A glutamate on a helix of this bacterial polymerase nucleotidyl transferase domain-containing protein marked the site chosen for study. It lay beside a patch of leucines and alanines, bordered by other charged side chains. The binder was a nanobody (VHH) of 116 residues.

Target sequence: MLNPLAVIERHIAEIRALGARRIGVFGSFARSEAHDESDVDVYVEFEDEKRTYDNFFALHELLEKLLGRSVDLVTDKALTETKARLILPTVRYAAVHP

Starting nanobody sequence: QVQLVESGGGLVRTGGSLRLSCAASGSISSDNLTKWYRQAPGLQREWIATILFTGLTVYASSVEGRFTGSRENEETVYLYLNNLEPEDTAVYYCEVLDISRGAYYWGQGTQVTVSS

Predicted complex (target, then binder):
């Protein structure tokens, strides 16, 4: 079974280089309900000066490469207030320690 | 003062290949990353690839499978352009972010022209 959070933690330096201040998983992988074909729901907060179109796309492509499946990448700025209240409490964040 | 120089562009036929390079004139920190962009006349600049400090590379969907990035060292990266099509005609630019220094560097660009 894929453990997306562990994969993200192994590559945290590269992910932070793309401007991610904080990153985590939610949805079925956060609830341990995923199966082999499940998409991975990923939540990211970029540093303000690095929240760019190209960093978002680069991070999305990196995550799909690392995880070997489709990733739904969601930023804090893309969430409506209603969705933020539903999603943010469920996010399991990657450890950011070196 | 660090300068970036792109090179390797030129005129090729459809289906041809080129190797672009992005080389710095001075020292860059080991935690840098290089982005490749291209801009065709009358169009907005398009991100096409990011080469991370580890050499791991990610691509825009428009070029994935045809373009390959590689890192030789902190100061030099390559972008291999394969199976080129006329739509790939553009000026190709590299940008380096030196993360430790908080510095951005841009090159002057190299022209790639793909004929039918």
């Amino acid at each position: 079974m894929l453990n997306p959070l562990a994969v993200i933690e192994r590559h945290i330096a590269e992910i932070r280089a793309l401007g991610a201040r904080r990153i985590g998983v939610f949805g079925s992988f956060a609830r341990s309900e995923a199966h082999d074909e499940s998409d991975v729901d990923v939540y990211v907060e970029f540093e303000d000066e690095k929240r760019t179109y190209d960093n978002f796309f680069a991070l999305h492509e990196l995550l799909e490469k690392l995880l070997g499946r489709s990733v739904d990448l969601v930023t804090d700025k893309a969430l409506t207030e209603t969705k933020a209240r539903l999603i943010l409490p469920t996010v399991r964040y990657a450890a950011v320690h070196p | 003062q660090v300068q970036l120089v792109e090179s390797g562009g030129g005129l090729v036929r459809t289906g041809g290949s080129l190797r672009l390079s992005c080389a710095a004139s001075g020292s860059i920190s080991s935690d840098n990353l290089t982005k490749w962009y291209r801009q065709a006349p009358g169009l907005q600049r398009e991100w096409i690839a990011t080469i991370l400090f580890t050499g791991l590379t990610v691509y825009a969907s428009s070029v994935e499978g045809r373009f390959t990035g590689s890192r030789e060292n902190e100061e030099t990266v390559y972008l291999y352009l394969n199976n080129l099509e006329p739509e790939d005609t553009a000026v190709y630019y590299c940008e380096v972010l030196d993360i430790s220094r908080g510095a951005y560097y841009w090159g002057q660009g190299t022209q790639v022209t793909v004929s039918s």

All structures were predicted, and all rankings were computed from those models rather than measured. Residues were numbered sequentially along each chain, without an antibody numbering scheme.

In the starting model, the nanobody's CDR2 residues L52, F53 and T54 gathered around that glutamate, target E14, while L56 and V58 lay against target L62 and its neighbors. Binder K35, Y37 and W47 met target D54. Each trial added mutations to the reference, the best design up to that point.

In trial 1, L52W/Y59F/Y104T ranked higher than the starting design and became the reference. Tryptophan at binder position 52 kept the leucine's packing against target E14, L18 and L62 and added a hydrogen bond to the E14 backbone. Binder L56 took up contact with E14 as F53 lost it, and the backbone of T57 formed a hydrogen bond to target K65. Position 59 only grazed target E61, and position 104 in CDR3 made no lasting contact. W52 was thus the likeliest source of the gain, although it was not tested alone.

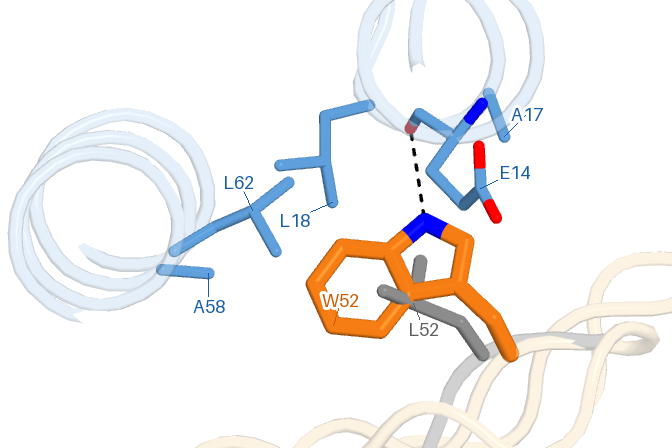
L52W near target E14, L18 and L62, with the old side chain in gray, the new one in orange and target residues in blue. Here and below, any dashes link polar atoms that lie close in one sampled model; the text counts only contacts that most of the models share.

Trial 2 introduced L56R, which ranked far lower. The CDR2 leucine had rested against target E14, and with arginine the complex could not be modelled reliably. Although arginine might have paired with the glutamate, its length and charge probably fitted poorly beside target L62 and K65.

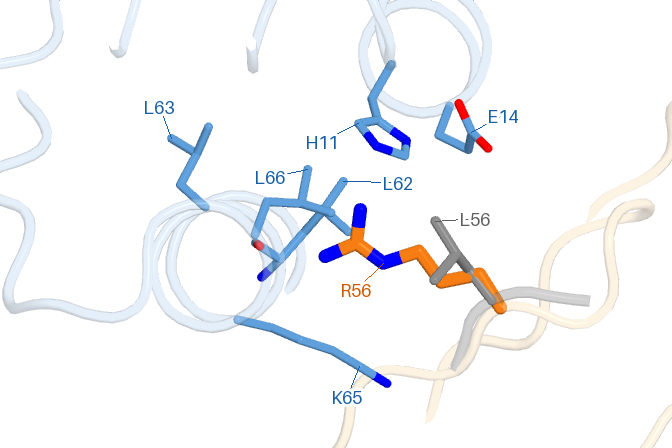
L56R, superimposed on the reference pose, near target E14, L62 and K65.

In trial 3, L56F/F59M also ranked far lower, with no dependable binding arrangement predicted. Position 56 remained hydrophobic, so the bulk of the ring may have been the difficulty, but the change at position 59 could have contributed.

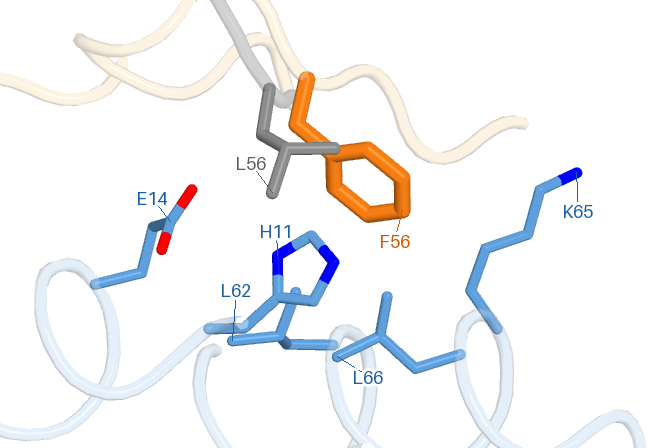
L56F near target E14, L62 and K65.

K35R/T57Y, in trial 4, ranked level with the reference and was not kept. In CDR1, arginine preserved the hydrogen bond to target N55 but lost the lysine's salt bridge with target D54, and binder L33 left target A17. Y57 retained the bond to target K65, which required only its backbone.

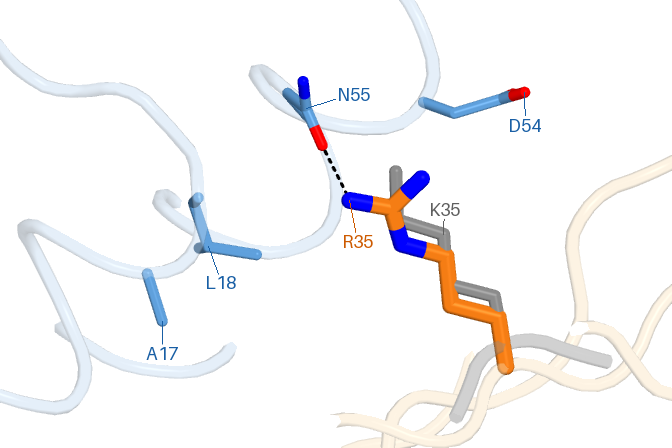
K35R near target D54 and N55.

Trial 5 tested W52N, and the design ranked far lower. No convincing complex was predicted. Asparagine could donate a hydrogen bond, but it was presumably too small and polar to cover target L18 and L62 as tryptophan had.

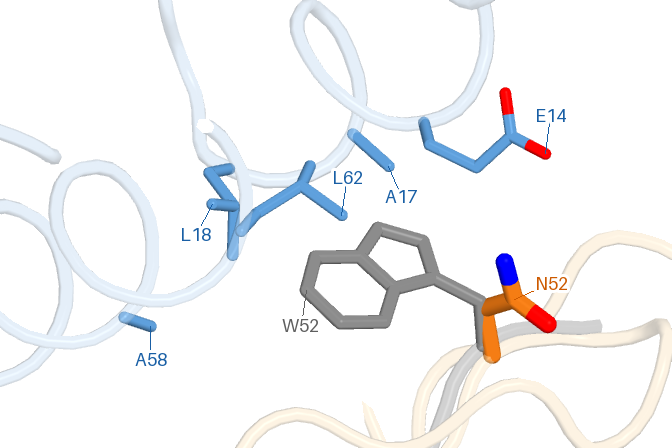
W52N, superimposed on the reference pose, near target E14, L18 and L62.

In trial 6, W52R/F53V/V58Y ranked far lower and left the nanobody's placement uncertain. It put a charge where W52 had covered the target's leucines, shrank the residue against target A13, and enlarged the one against target A58, E61 and L62. Any of these might have been responsible.

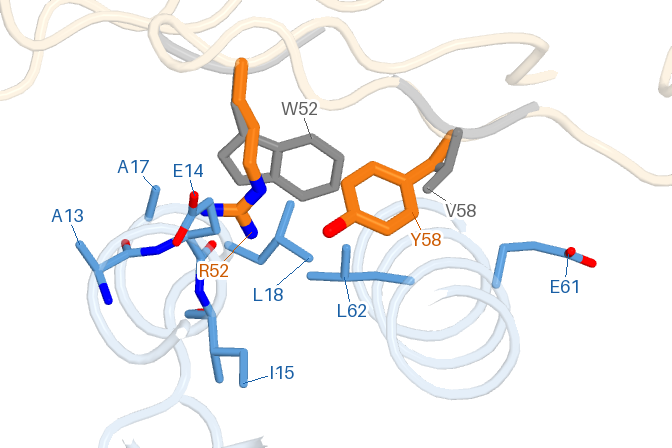
W52R and V58Y, superimposed on the reference pose, near target E14, L18, E61 and L62.

With T50R in trial 7, the design ranked lower. The CDR2 threonine had scarcely reached target L18 and A58. Arginine packed against A58, and binder L56 reached target L66, but binder K35 and Y37 lost their hydrogen bonds to target N55 and D54, and L33 left A17. The long side chain seemed to make its contact by displacing others.

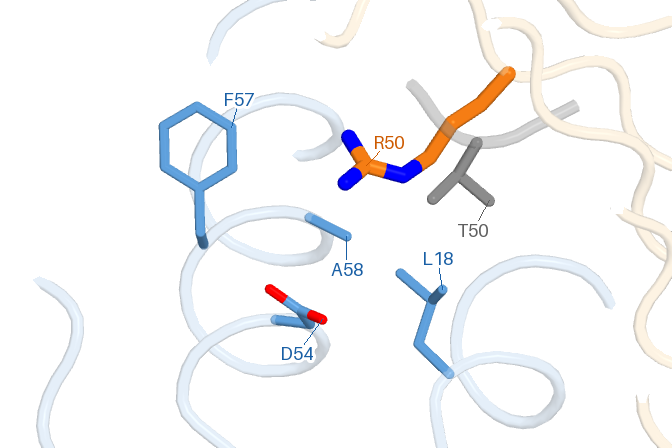
T50R near target L18, D54 and A58.

Trial 8 combined W52F/V58I/A103V, with no appreciable change in rank, and the reference stayed. F52 covered target E14, L18 and L62 without the backbone hydrogen bond, suggesting that hydrophobic coverage mattered more than that bond. I58 kept target A58 and L62 but lost E61, and position 103 remained out of contact. Framework residue Y37 also parted from target D54.

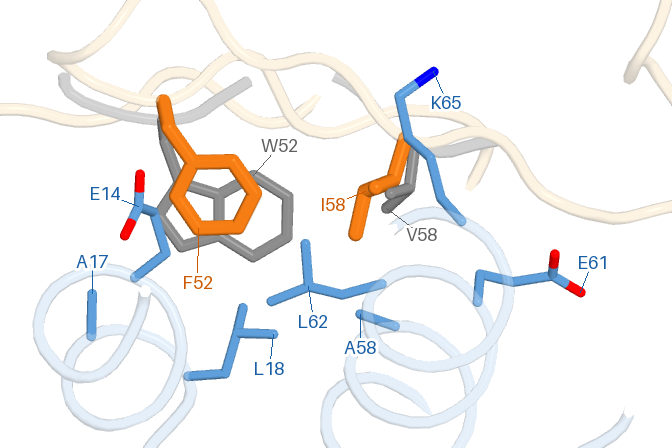
W52F and V58I near target E14, L18, A58 and L62.

In trial 9, L33S/L97I ranked far lower and yielded no reliable model of the complex. L33 in CDR1 had packed against target A17, whereas L97 in CDR3 had only brushed target A17 and K50. Loss of the hydrophobic side chain at position 33 was a plausible cause, but the two effects could not be separated.

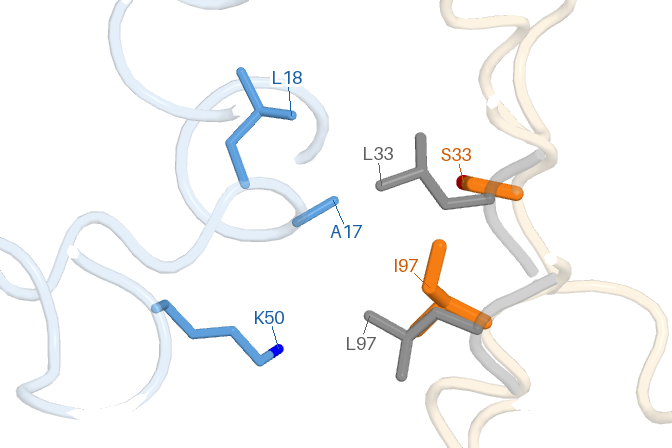
L33S and L97I, superimposed on the reference pose, near target A17, L18 and K50.

T54K/T57Y ranked far lower in trial 10, where the prediction failed to settle on a trustworthy pose. Because T57Y had been tolerated in trial 4, suspicion fell on the lysine. Binder T54 had both packed against target E14 and hydrogen-bonded to it, a close fit that a long, flexible side chain apparently could not reproduce despite its complementary charge.

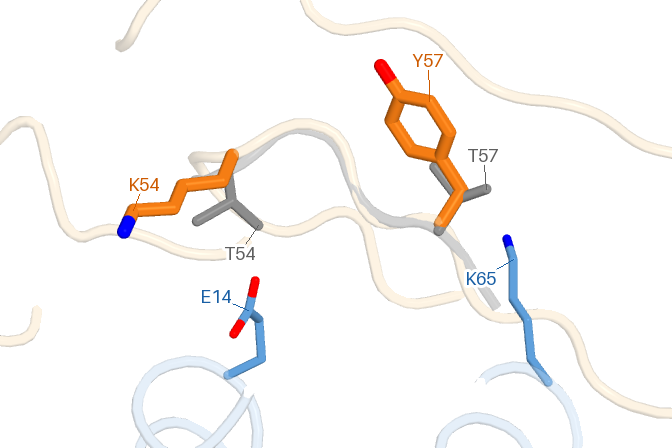
T54K and T57Y, superimposed on the reference pose, near target E14 and K65.

In trial 11, L97N ranked higher and was carried forward. The leucine's marginal contacts with target A17 and K50 disappeared, and asparagine made no persistent ones. The contacts did not explain the gain, though a polar residue may have suited this peripheral position.

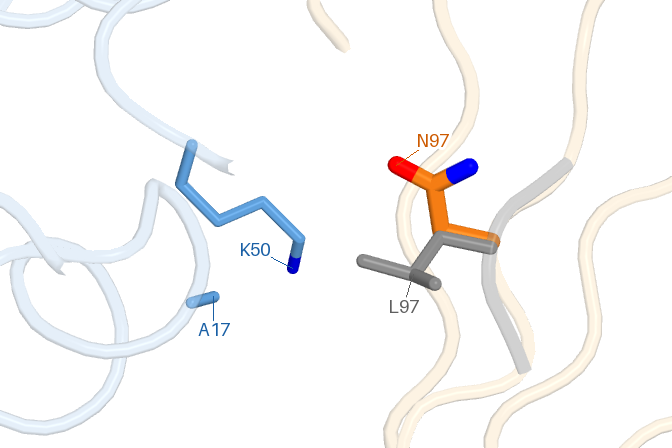
L97N near target A17 and K50.

Trial 12 tested A103V alone, and the rank was essentially unchanged. Neither side chain at this CDR3 position held any contact with the target, and the alanine was retained.

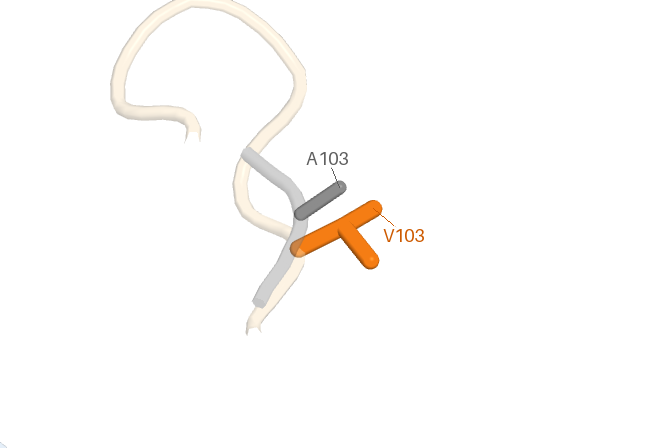
A103V, with no target residue close enough to be drawn.

In trial 13, L56Y/T57S/F59Y ranked lower. Y56 spread across target H11, E14, L62, K65 and L66, S57 kept the backbone bond to K65, and Y59 skimmed target F57 instead of E61. Framework residue W47, however, lost target A58, and binder E64 moved away from the like-charged E61. The larger residue at position 56 may have shifted the nanobody, consistent with the earlier trials there, though it was not isolated.

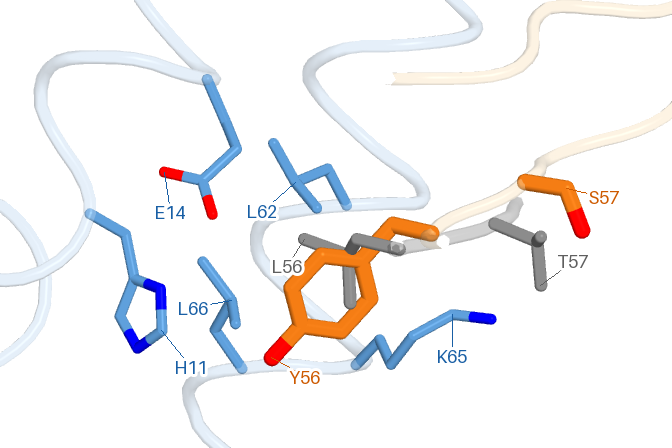
L56Y and T57S near target H11, E14, L62, K65 and L66.

V58L, in trial 14, ranked far lower. Leucine kept target E61 and L62 but exchanged A58 for K65. Meanwhile target D54 lost its salt bridge with binder K35 and its packing with Y37 and W47. Since isoleucine had been tolerated, shape probably mattered more than size: valine and isoleucine both branch at the beta carbon, whereas leucine branches farther out.

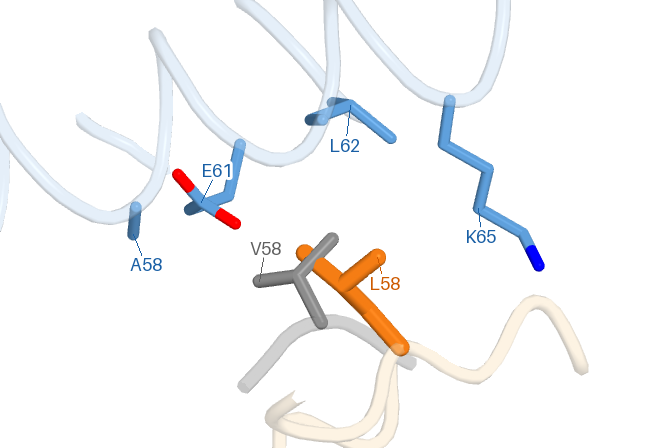
V58L near target A58, E61, L62 and K65.

In trial 15, D31N/T57S ranked higher, and both mutations entered the reference. Position 31 in CDR1 had no stable target contact before or after, and S57 preserved the backbone bond to target K65. The only new proximity was between like charges, binder E95 and target D54, so the contacts offered no explanation. Removing a negative charge may have helped against this acidic site, but neither mutation could be credited alone.

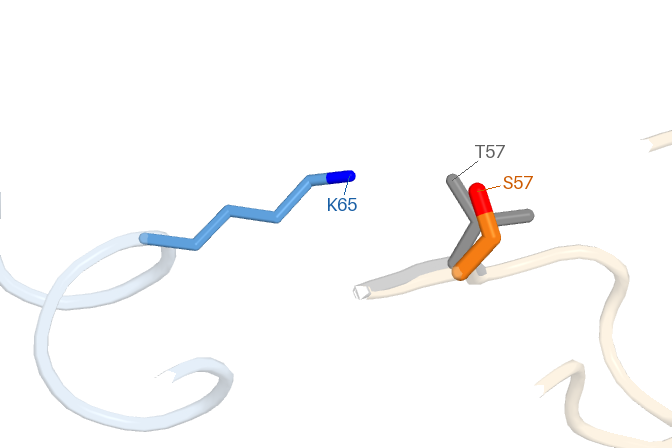
T57S near target K65.

Trial 16 introduced T54H, which ranked lower. Histidine maintained both the hydrogen bond and the packing with target E14, but neighboring binder F53 lost target A13. The ring may have crowded the loop, in keeping with the result for lysine.

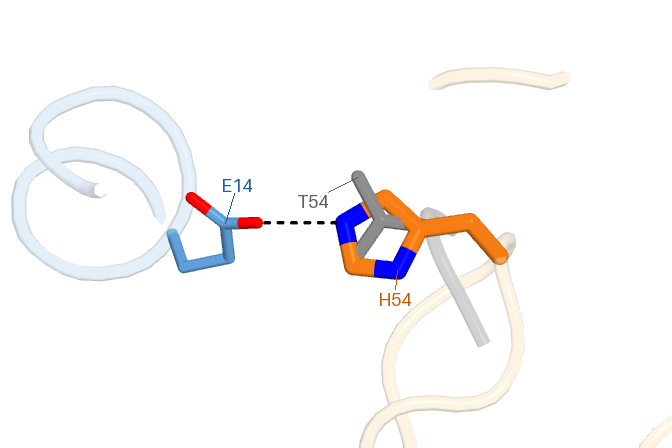
T54H near target E14.

In trial 17, S57D ranked lower. Aspartate kept the backbone bond to target K65 and added a salt bridge with it, so the contacts did not account for the decline. An exposed ion pair often contributes little, and extra negative charge may have been unfavorable near target E61.

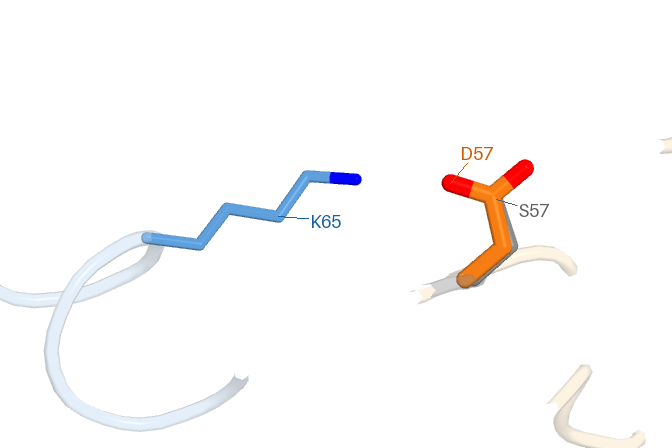
S57D near target K65.

The best design was therefore that of trial 15, carrying D31N/L52W/T57S/Y59F/L97N/Y104T. It ranked far higher than the starting nanobody, and its interface was predicted with confidence.

Final nanobody sequence: QVQLVESGGGLVRTGGSLRLSCAASGSISSNNLTKWYRQAPGLQREWIATIWFTGLSVFASSVEGRFTGSRENEETVYLYLNNLEPEDTAVYYCEVNDISRGATYWGQGTQVTVSS

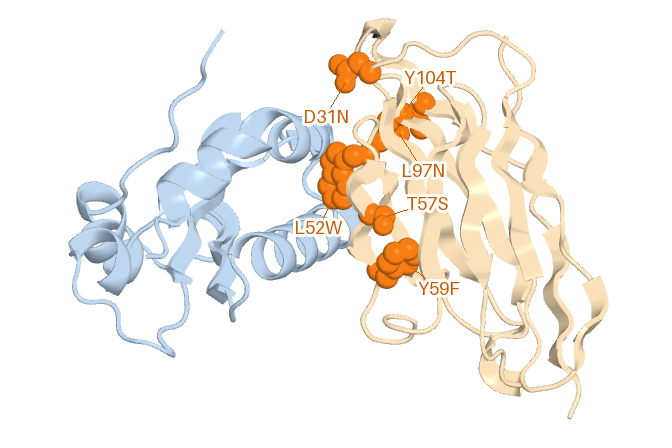
The final complex, with the target in pale blue, the binder in pale orange and side chains that differ from the start as orange spheres.

The predictions favored a closely fitted CDR2 against this target. They preferred an aromatic residue at binder position 52 over target E14, L18 and L62, a small hydrogen-bonding threonine at 54 against E14, leucine at 56, and a beta-branched hydrophobic residue at 58 against target A58 and L62. Position 57 bonded to target K65 through its backbone and did best when uncharged. Binder K35, Y37 and W47 supported the interface around target D54, while F53 and I99 covered target A13 and A17; at the margin, asparagine was preferred at binder position 97. The models argued against polar or charged residues at 52, larger side chains at 50, 54 and 56, leucine at 58 and aspartate at 57. Added contacts, even a salt bridge, did not by themselves improve predicted binding, particularly when they came at the expense of existing ones.